Client: The target is a type 11 methyltransferase from Desulfovibrionaceae, or possibly one domain of it: MSIPLSKESIRRAFERARNTYAEAAQVQDRAALRCAEHVPTGEYPAILEIGAGGGVLTRHIAERCTHSRYVAVDISPGMLAQVSRDGLTNPEFVAADGEYLCFPQESFELLVSSSTMQWYRSPEVSIHDNLRLLRHGGRFSLSIFVEGTYAEFAEASAASGFGSMLPMRPAQDFVEILQDASPMVLESEIVTHVVHYPTVADMLRAHRATGATATPGAKQPSRQAYQRFIDYYEGNHRAPEGIRSTVFILHLWGRR

The starting binder is this nanobody: QVQLVESGGGLVQAGGSLRLSCAASGFTFSISRMAWYRQAPGKEREWVAAILMRSGRTRYADSVKGRFTISRDNAKNTVYLQMNSLKPEDTAVYYCNVQALNPLFNTKTYWGQGTQVTVSA

Co-folded model of the target and the binder:
């Protein structure tokens, strides 16, 4: 039976989609805001941002920090093209992999990154290399998605045989990586966010948009596995507010 | 109540040795890193050596590699800095630094009061 195309049906579809995107975008926006809040206001002559994306963290940093040079790095040229130049002095947009940057060592007074380093293949080396780009006494602030994120999806996937998830590292791994770099100051915290979606399908669309639930070589899902996943998730992770999904974000900040 | 008590400082001639101790007590969360820093008159505090509690990995500033050794005694909640082949430029107040994590990964950093090391020419 087809659903009639009515004004009410279209409006409800728009409202459902709007709420889903707003909650997912809100978590990433909150992570970027918290990342910026750990940076004392003031002057930082040269600023490096890794994983600038569409410029959410960029805007928060520009509002808090005066500077003479702003370098925004992202692997996607298309995402960099969307970054507003408002509040930026001498901005440089660099399409590059954050794990293989070629800037001179000790060139920056501030390093910031939000929602990016969880994807590093070799963070034990790459994060250390990123920190070496800071001058001695330079400041950093990082926000990283960590193990425990999307635990409901992982549980339902294991129970059903549907879907797959890129593994995320324990928060302890990143803390140890930063401690191994022997910074003068290192502070950290984990913030937990619980997001609700109208349906499991809405949640799956949001998770795919983050890239966490798409892996190369994943088995093609069967309709039966998909239905087992839906049934499991509805039976175990439905709350009055909707389908529950949990995000754990590790914030790390300090001085080299 | 958290306490860090440093000891072992003193006056020594160049080429001599000292062993610093930092006894830690009152911690309710896991200590994740213990380190030594030093501060000479008129200079900024600088890192000297650290030990990571999870991995056991030790790290040293270039200026002290091969001369200083950091170690710990878990039974006593104590870290040591063995300082050999001391030079006048090692003269400073030496501070113990401890980082601890609660289960929510909020970092707490603690500093000792410092112990004076003076190396005469």
């Amino acid at each position: 039976m087809s659903i009639p195309l009515s004004k009410e049906s279209i409006r409800r579809a728009f409202e459902r989609a709007r709420n889903t995107y707003a909650e997912a975008a809100q978590v990433q926006d909150r992570a970027a805001l918290r990342c910026a809040e750990h940076v004392p206001t003031g002057e930082y002559p040269a600023i490096l941002e890794i994983g600038a994306g569409g410029g959410v963290l960029t805007r928060h940093i520009a509002e808090r920090c005066t500077h003479s040079r702003y370098v925004a790095v992202d692997i996607s040229p298309g995402m960099l093209a969307q970054v507003s130049r408002d509040g930026l002095t001498n901005p440089e947009f660099v399409a590059a992999d954050g794990e293989y940057l070629c800037f001179p060592q000790e060139s920056f007074e501030l390093l910031v990154s939000s929602s990016t380093m969880q994807w590093y293949r070799s963070p034990e080396v790459s994060i250390h290399d990123n920190l070496r780009l800071l001058r001695h006494g330079g400041r950093f602030s990082l926000s990283i998605f960590v193990e425990g994120t999307y635990a409901e999806f992982a549980e339902a996937s294991a129970a059903s045989g549907f879907g797959s998830m890129l593994p995320m590292r324990p928060a302890q791994d990143f803390v140890e990586i930063l401690q191994d770099a022997s910074p003068m100051v290192l502070e950290s915290e984990i913030v937990t966010h619980v997001v609700h979606y109208p349906t499991v399908a809405d949640m799956l669309r949001a998770h795919r948009a983050t890239g966490a639930t798409a892996t190369p070589g994943a088995k093609q899902p069967s309709r039966q596995a998909y239905q087992r996943f839906i049934d499991y998730y509805e039976g175990n992770h439905r709350a009055p507010e909707g389908i529950r999904s949990t995000v754990f974000i590790l914030h790390l900040w300090g001085r080299r | 109540q958290v306490q860090l008590v440093e000891s072992g400082g003193g006056l020594v001639q160049a080429g001599g040795s000292l062993r610093l101790s930092c006894a830690a007590s009152g911690f309710t969360f896991s200590i994740s890193r213990m380190a030594w820093y030093r501060q000479a008159p008129g200079k900024e505090r600088e890192w000297v050596a650290a030990i990571l509690m999870r991995s056991g990995r030790t790290r040293y500033a270039d200026s002290v590699k091969g001369r200083f050794t950091i170690s710990r005694d878990n039974a006593k909640n104590t870290v040591y800095l063995q300082m050999n082949s001391l030079k006048p430029e090692d003269t400073a107040v030496y501070y113990c630094n401890v980082q601890a994590l609660n289960p929510l990964f909020n970092t707490k950093t603690y500093w000792g009061q410092g112990t004076q090391v003076t190396v005469s020419a």

Where do they meet?

Consultant: Mainly along a target helix that includes Ala171 through Asp180, the following loop at Ser182, and a strand from Leu186 to Ile190. Numbering runs sequentially along each chain rather than by an antibody scheme, so any residue numbered above 121 is the target's. All structures here are computed, and every verdict on binding is a prediction from a modelled interface, not a measurement.

Client: The first step combines Leu104→Gly, Phe105→Ala and Asn106→Thr in CDR3. Phe105 rests against the target's Ala171, Gln172 and Ile190, with backbone hydrogen bonds to Ser188 and Glu189, while its neighbours only graze the strand. What happens?

Consultant: The modelled interface holds level, so the starting sequence remains the working design. Ala105 keeps the Ser188 bond and touches Ile190, but loses the other contacts; Gly104 and Thr106 remain peripheral. The large ring seems dispensable in this combination.

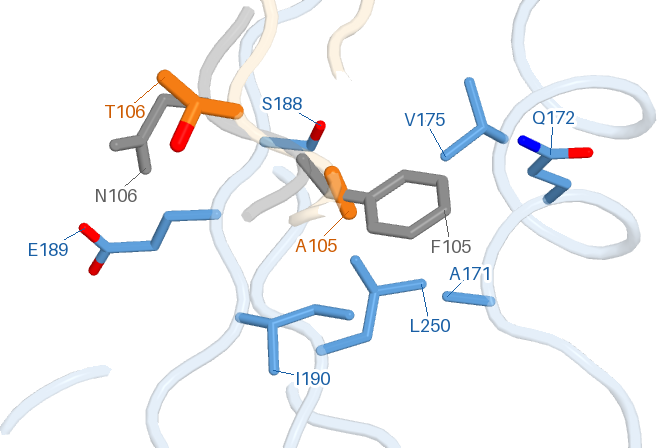
Phe105→Ala and Asn106→Thr near target Ala171, Gln172 and Ser188 to Ile190, with old side chains gray, new ones orange and target residues blue. Here and below, any dashes link polar atoms that lie close in one sampled model; the text counts only contacts that most of the models share.

Client: What about Arg59→Ala? That CDR2 arginine forms a salt bridge with the target's Asp180.

Consultant: It is predicted to bind far worse, and no reliable pose emerges. Alanine has neither the charge nor the reach to pair with the aspartate, which suggests that this bridge helps anchor the nanobody.

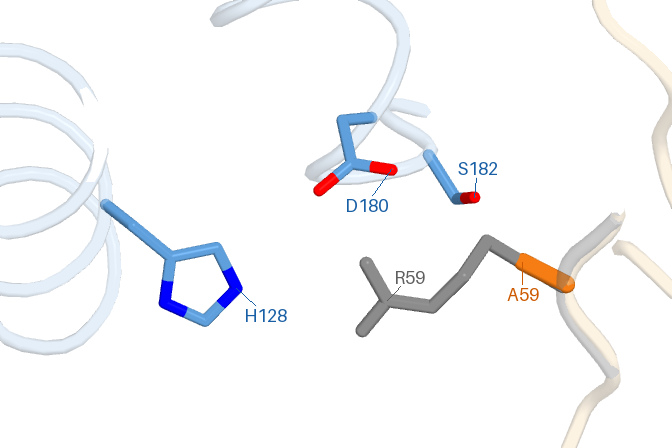
Arg59→Ala near target His128, Asp180 and Ser182, with the variant overlaid on the earlier pose.

Client: And Asn106→Thr alone, where the asparagine brushes the target's Ser188, Glu189 and Ile190?

Consultant: Predicted binding is essentially unchanged, and the edit is not kept. Threonine skims Ser188 and Glu189, so one small polar residue probably serves as well as the other.

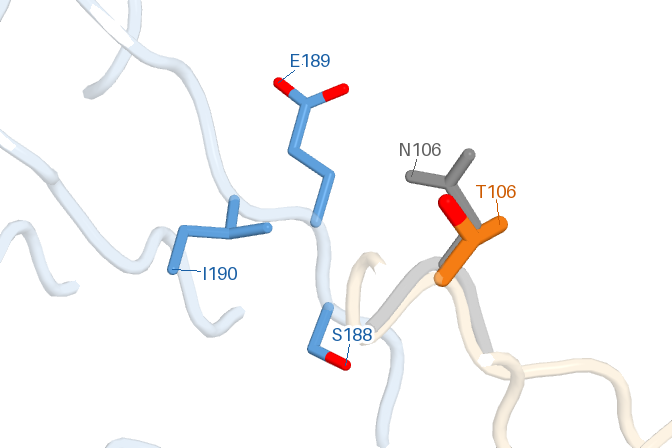
Asn106→Thr beside target Ser188, Glu189 and Ile190.

Client: Next is Leu104→Ile. The leucine makes only glancing contact with the target's Glu189 and Ile190.

Consultant: That scores below the working design, with an uncertain pose. Such faint contacts don't explain the drop. Since glycine was tolerated in the earlier combination, isoleucine's branch next to the backbone may be restricting the loop's shape.

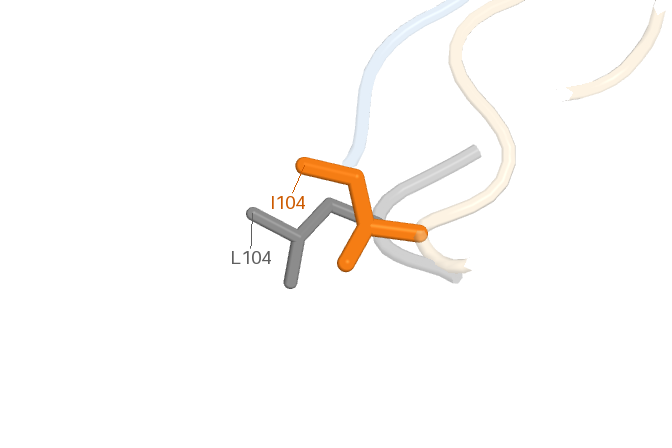
Leu104→Ile, with no target residue close enough to be drawn.

Client: In CDR1, Arg33 lies against the target's Gln179. How does Arg33→Gln fare?

Consultant: It is predicted to diminish binding sharply, and the model cannot place the nanobody with confidence. Glutamine is polar but shorter and uncharged, so arginine's reach, or its charge near this acidic helix, may matter.

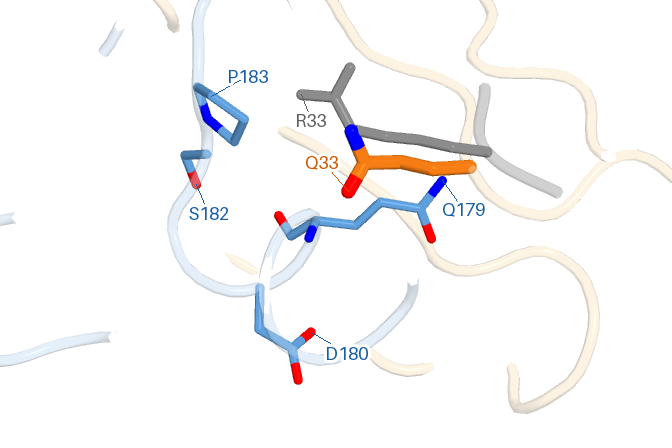
Arg33→Gln near target Gln179, Asp180, Ser182 and Pro183.

Client: And Arg33→Ser, at that same contact with Gln179?

Consultant: It too scores far below the working design, without a dependable pose. Two neutral polar replacements behave alike, suggesting that hydrogen-bonding ability alone cannot stand in for the long, positive side chain. Arg33 stays.

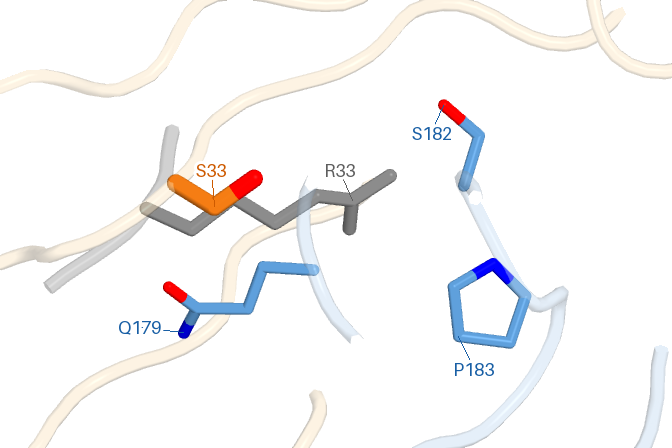
Arg33→Ser near target Gln179, Ser182 and Pro183.

Client: Now Thr107→Ile in CDR3. The threonine sits against the target's Glu187 and hydrogen-bonds to Ser188, including backbone to backbone.

Consultant: The modelled interface improves greatly, and this becomes the working design. Ile107 gives up those bonds but nestles against Leu186, Glu187 and Ser188, while the binder's Asn106 gains a hydrogen bond to the Ser188 backbone. Isoleucine keeps threonine's branched shape and replaces its hydroxyl with hydrocarbon, which probably suits the nonpolar surface by Leu186.

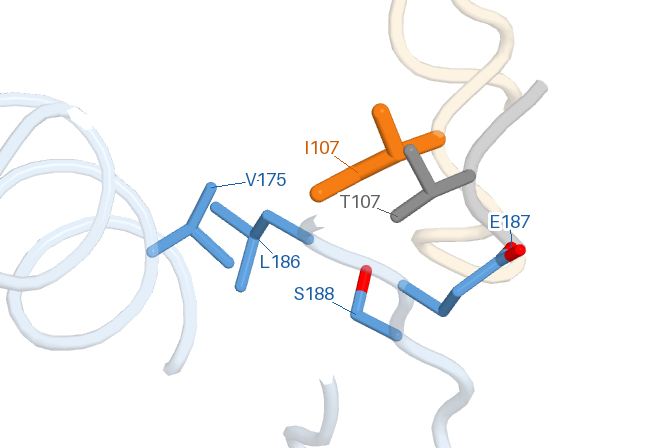
Thr107→Ile among target Val175, Leu186, Glu187 and Ser188.

Client: The next step joins Ala50→Met and Leu52→Ile in CDR2 with Asn106→Ile. Ala50 hardly reaches the target's Ser182, Leu52 leans on Glu176 and Gln179, and Asn106 has that new backbone bond.

Consultant: Together they are predicted to boost binding, and all three enter the working design. Met50 reaches Asp180, Ile52 keeps leucine's partners, and Ile106 trades the bond for packing against Glu189. The binder's Arg59 adds a hydrogen bond to the Asp180 backbone, while framework Trp47 loses one to Ser182. Fuller packing may explain the gain, but no single edit can take the credit.

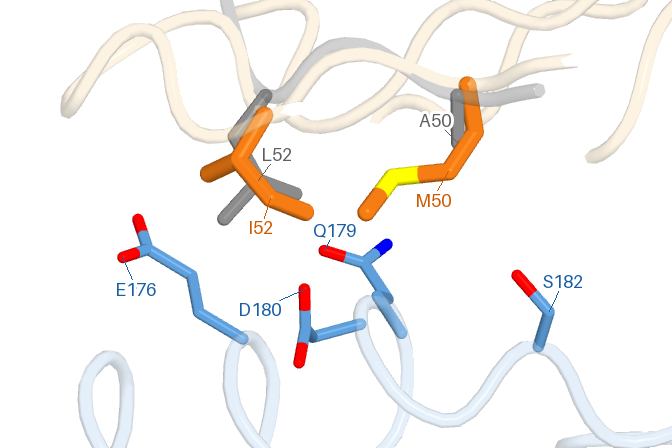
Leu52→Ile and Ala50→Met beside target Glu176, Gln179, Asp180 and Ser182.

Client: With Met50 now against the target's Asp180, what does Met50→Leu do?

Consultant: The modelled interface deteriorates badly, so methionine stays. Leucine still touches Asp180, but the binder loses hydrogen bonds from Ser32 to Gln179 and Arg33 to Ser182, plus a salt bridge from Arg54 to Asp173. New framework contacts appear at Pro183, Met184 and His136. Perhaps branched leucine nudges the binder out of position, where tiny alanine and flexible methionine both fit.

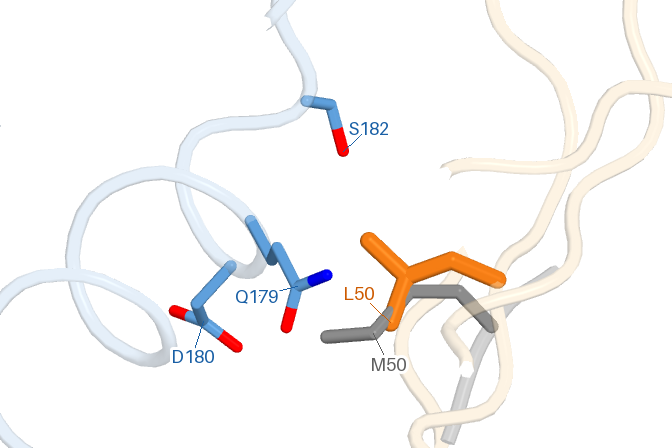
Met50→Leu near target Gln179, Asp180 and Ser182.

Client: What about Arg54→Thr? This CDR2 arginine lies along the target's Gln172 and Glu176, forming salt bridges with Asp173 and Glu176.

Consultant: It is predicted to bind much more weakly. Thr54 has no consistent partner, and the binder's Ile52, Leu101 and Leu104 lose contacts with Glu176, Val175 and Ile190 respectively. Framework residues pick up hydrogen bonds elsewhere, without making up for it. The long, positive side chain probably pins CDR2 to the acidic stretch of helix.

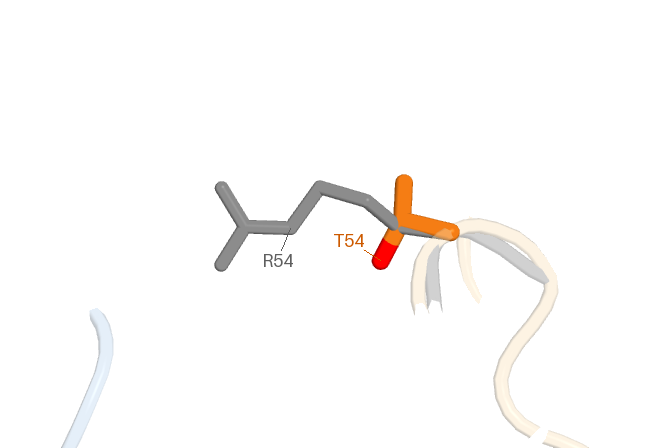
Arg54→Thr, with the old binder overlaid on the new pose and no target residue close enough to be drawn.

Client: Consider Ser32→Val, Arg59→Lys and Pro103→Met together. Ser32 in CDR1 hydrogen-bonds to the target's Gln179, Arg59 holds Asp180 by side chain and backbone, and Pro103 in CDR3 grazes Ile190.

Consultant: The combination scores far below the working design and is dropped. Val32 has no hydroxyl to bond with, Lys59 keeps the backbone bond but not the salt bridge, and Met103 finds no lasting contact. The binder's Arg33 also loses its bonds to Gln179 and Ser182. A weakened polar network is the likely cause, though the blame cannot be divided.

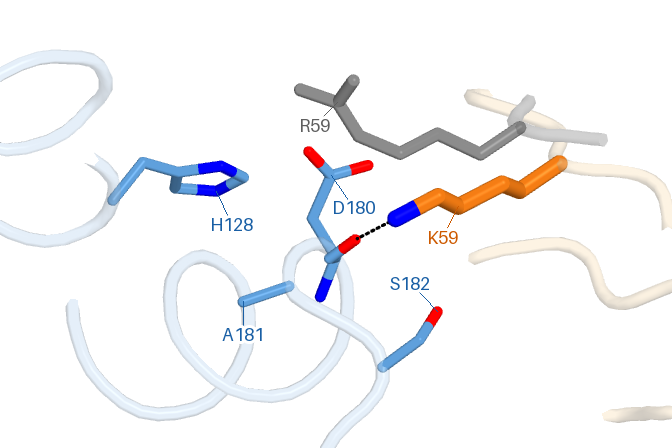
Arg59→Lys near target His128, Asp180, Ala181 and Ser182.

Client: Leu101 in CDR3 presses on the target's Val175. How about Leu101→Ala?

Consultant: That is predicted to diminish binding heavily. Alanine makes no stable contact, Ile52 leaves Glu176, and Arg54 loses Gln172 and Asp173, while framework Tyr37 gains contacts from Ser182 to Met184. The leucine's hydrophobic contact seems to help seat the whole binder, so it stays.

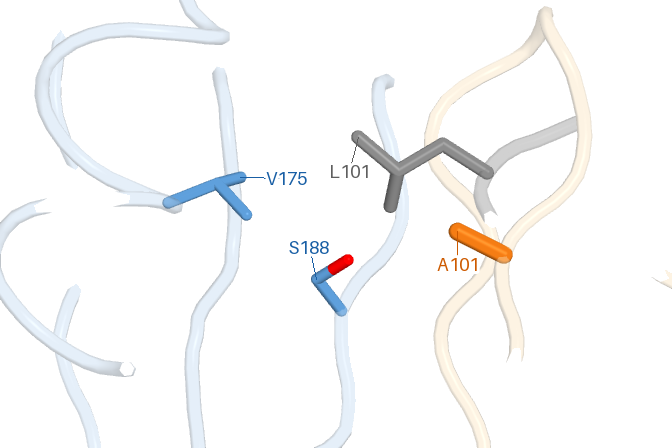
Leu101→Ala near target Val175 and Ser188.

Client: And Ile52→Gln, where isoleucine rests on the target's Glu176 and Gln179?

Consultant: It scores about level, so the working design keeps isoleucine. Gln52 still lies against Glu176 and hydrogen-bonds to its backbone, as well as to Gln179 and Asp180. The framework gains contacts at Pro183 and Met184, but Arg59 loses its packing and backbone bond with Asp180. Gains and losses may simply cancel.

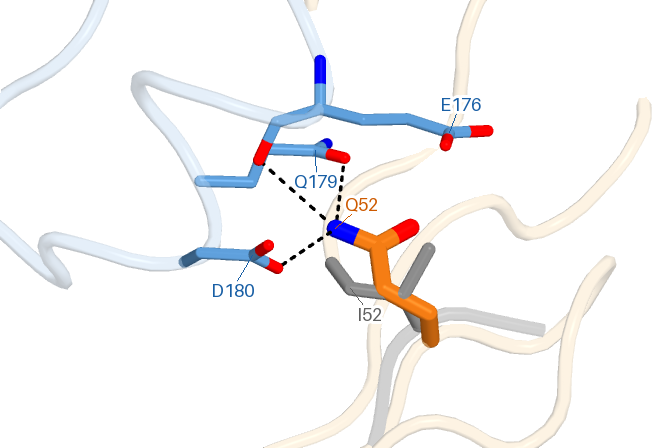
Ile52→Gln beside target Glu176, Gln179 and Asp180.

Client: Ile107 now touches the target's Val175, Leu186, Glu187 and Ser188. What does Ile107→Trp bring?

Consultant: It is predicted to bind far worse, with no trustworthy pose, and is set aside. The space between helix and strand probably accepts threonine and favors isoleucine, but has too little room for an indole ring.

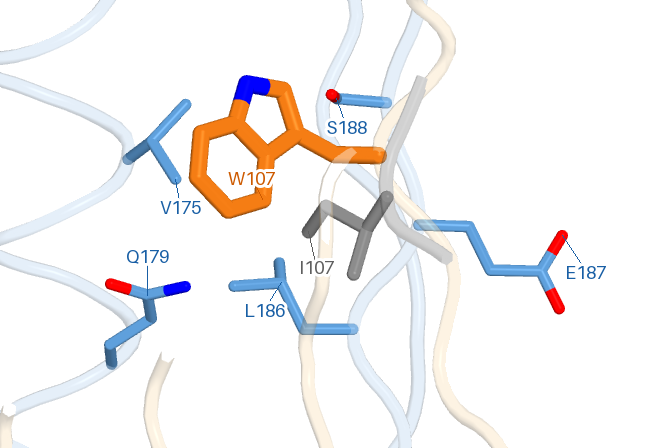
Ile107→Trp among target Val175, Gln179 and Leu186 to Ser188.

Client: What of Arg54→Tyr, Leu104→Val and Ile106→Tyr? Arg54 bridges to the target's Asp173 and Glu176, Leu104 now packs against Ile190 and pairs with its backbone, and Ile106 lies on Glu189.

Consultant: The modelled interface deteriorates severely, the pose is unresolved, and none is kept. Losing Arg54's charge would fit the threonine result, and valine branches near the backbone like the isoleucine tried at 104. Both are inferences, and Tyr106's share is unknown.

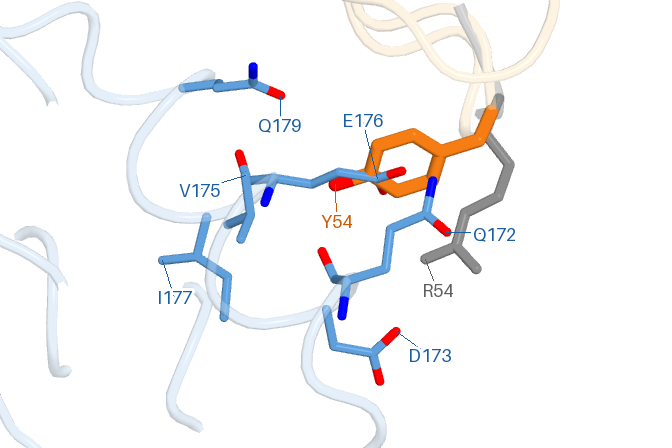
Arg54→Tyr near target Gln172, Asp173, Glu176 and Gln179, with the variant overlaid on the earlier pose.

Client: And Arg57→Tyr, Phe105→Trp and Ile106→Pro? Arg57 in CDR2 touches the target's Asp180, and Ile106 touches Glu189. Phe105 lies against Ala171, Gln172 and Ile190, with a backbone bond to Ser188.

Consultant: This variant is predicted to bind much more weakly, and its placement is uncertain. Tyrosine removes a positive charge near Asp180, tryptophan adds bulk, and proline removes a backbone hydrogen-bond donor beside the target strand. Any of these could contribute.

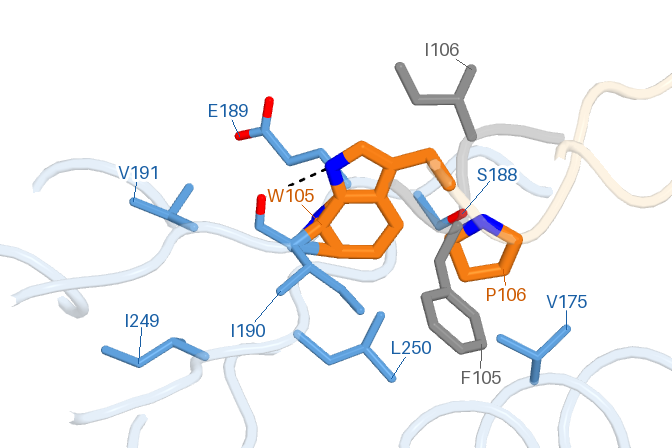
Phe105→Trp and Ile106→Pro near target Val175, Ser188, Glu189 and Ile190.

Client: Which design comes out best overall?

Consultant: The one carrying Ala50→Met, Leu52→Ile, Asn106→Ile and Thr107→Ile. It has a confidently modelled interface and is predicted to bind far more tightly than the start. Its sequence is: QVQLVESGGGLVQAGGSLRLSCAASGFTFSISRMAWYRQAPGKEREWVAMIIMRSGRTRYADSVKGRFTISRDNAKNTVYLQMNSLKPEDTAVYYCNVQALNPLFIIKTYWGQGTQVTVSA

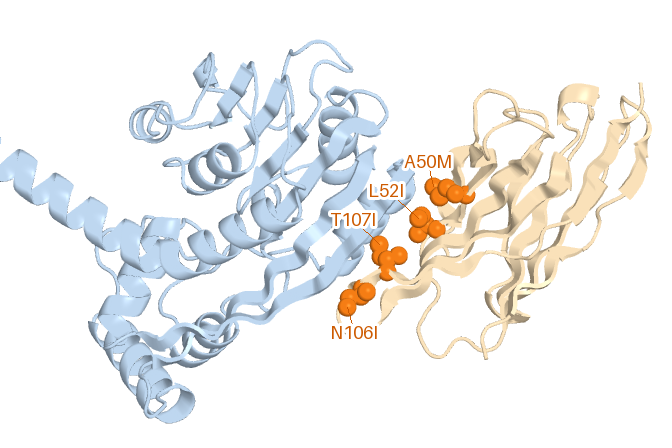
The whole final complex, with the target pale blue, the binder pale orange and side chains that differ from the start as orange spheres.

Client: So what does this target want from a binder?

Consultant: Along the acidic helix and adjoining loop, the predictions favor long, positive side chains: Arg54 at Asp173 and Glu176, Arg59 at Asp180, and Arg33 at Gln179 and Ser182. The binder's Ser32 and Gln99 add hydrogen bonds to Gln179, though neither is tested alone. Between helix and strand, the predictions favor medium-sized hydrophobic residues, with Leu101 on Val175 and Ile107 reaching Leu186, while the backbone of 104 and 105 bonds to the strand.

Position 50 does much better with methionine than leucine, whereas 52 accepts isoleucine or glutamine, and 106 appears fairly tolerant. The predictions argue against replacing those three arginines, shrinking Leu101, putting tryptophan at 107 or, more tentatively, branching close to the backbone at 104.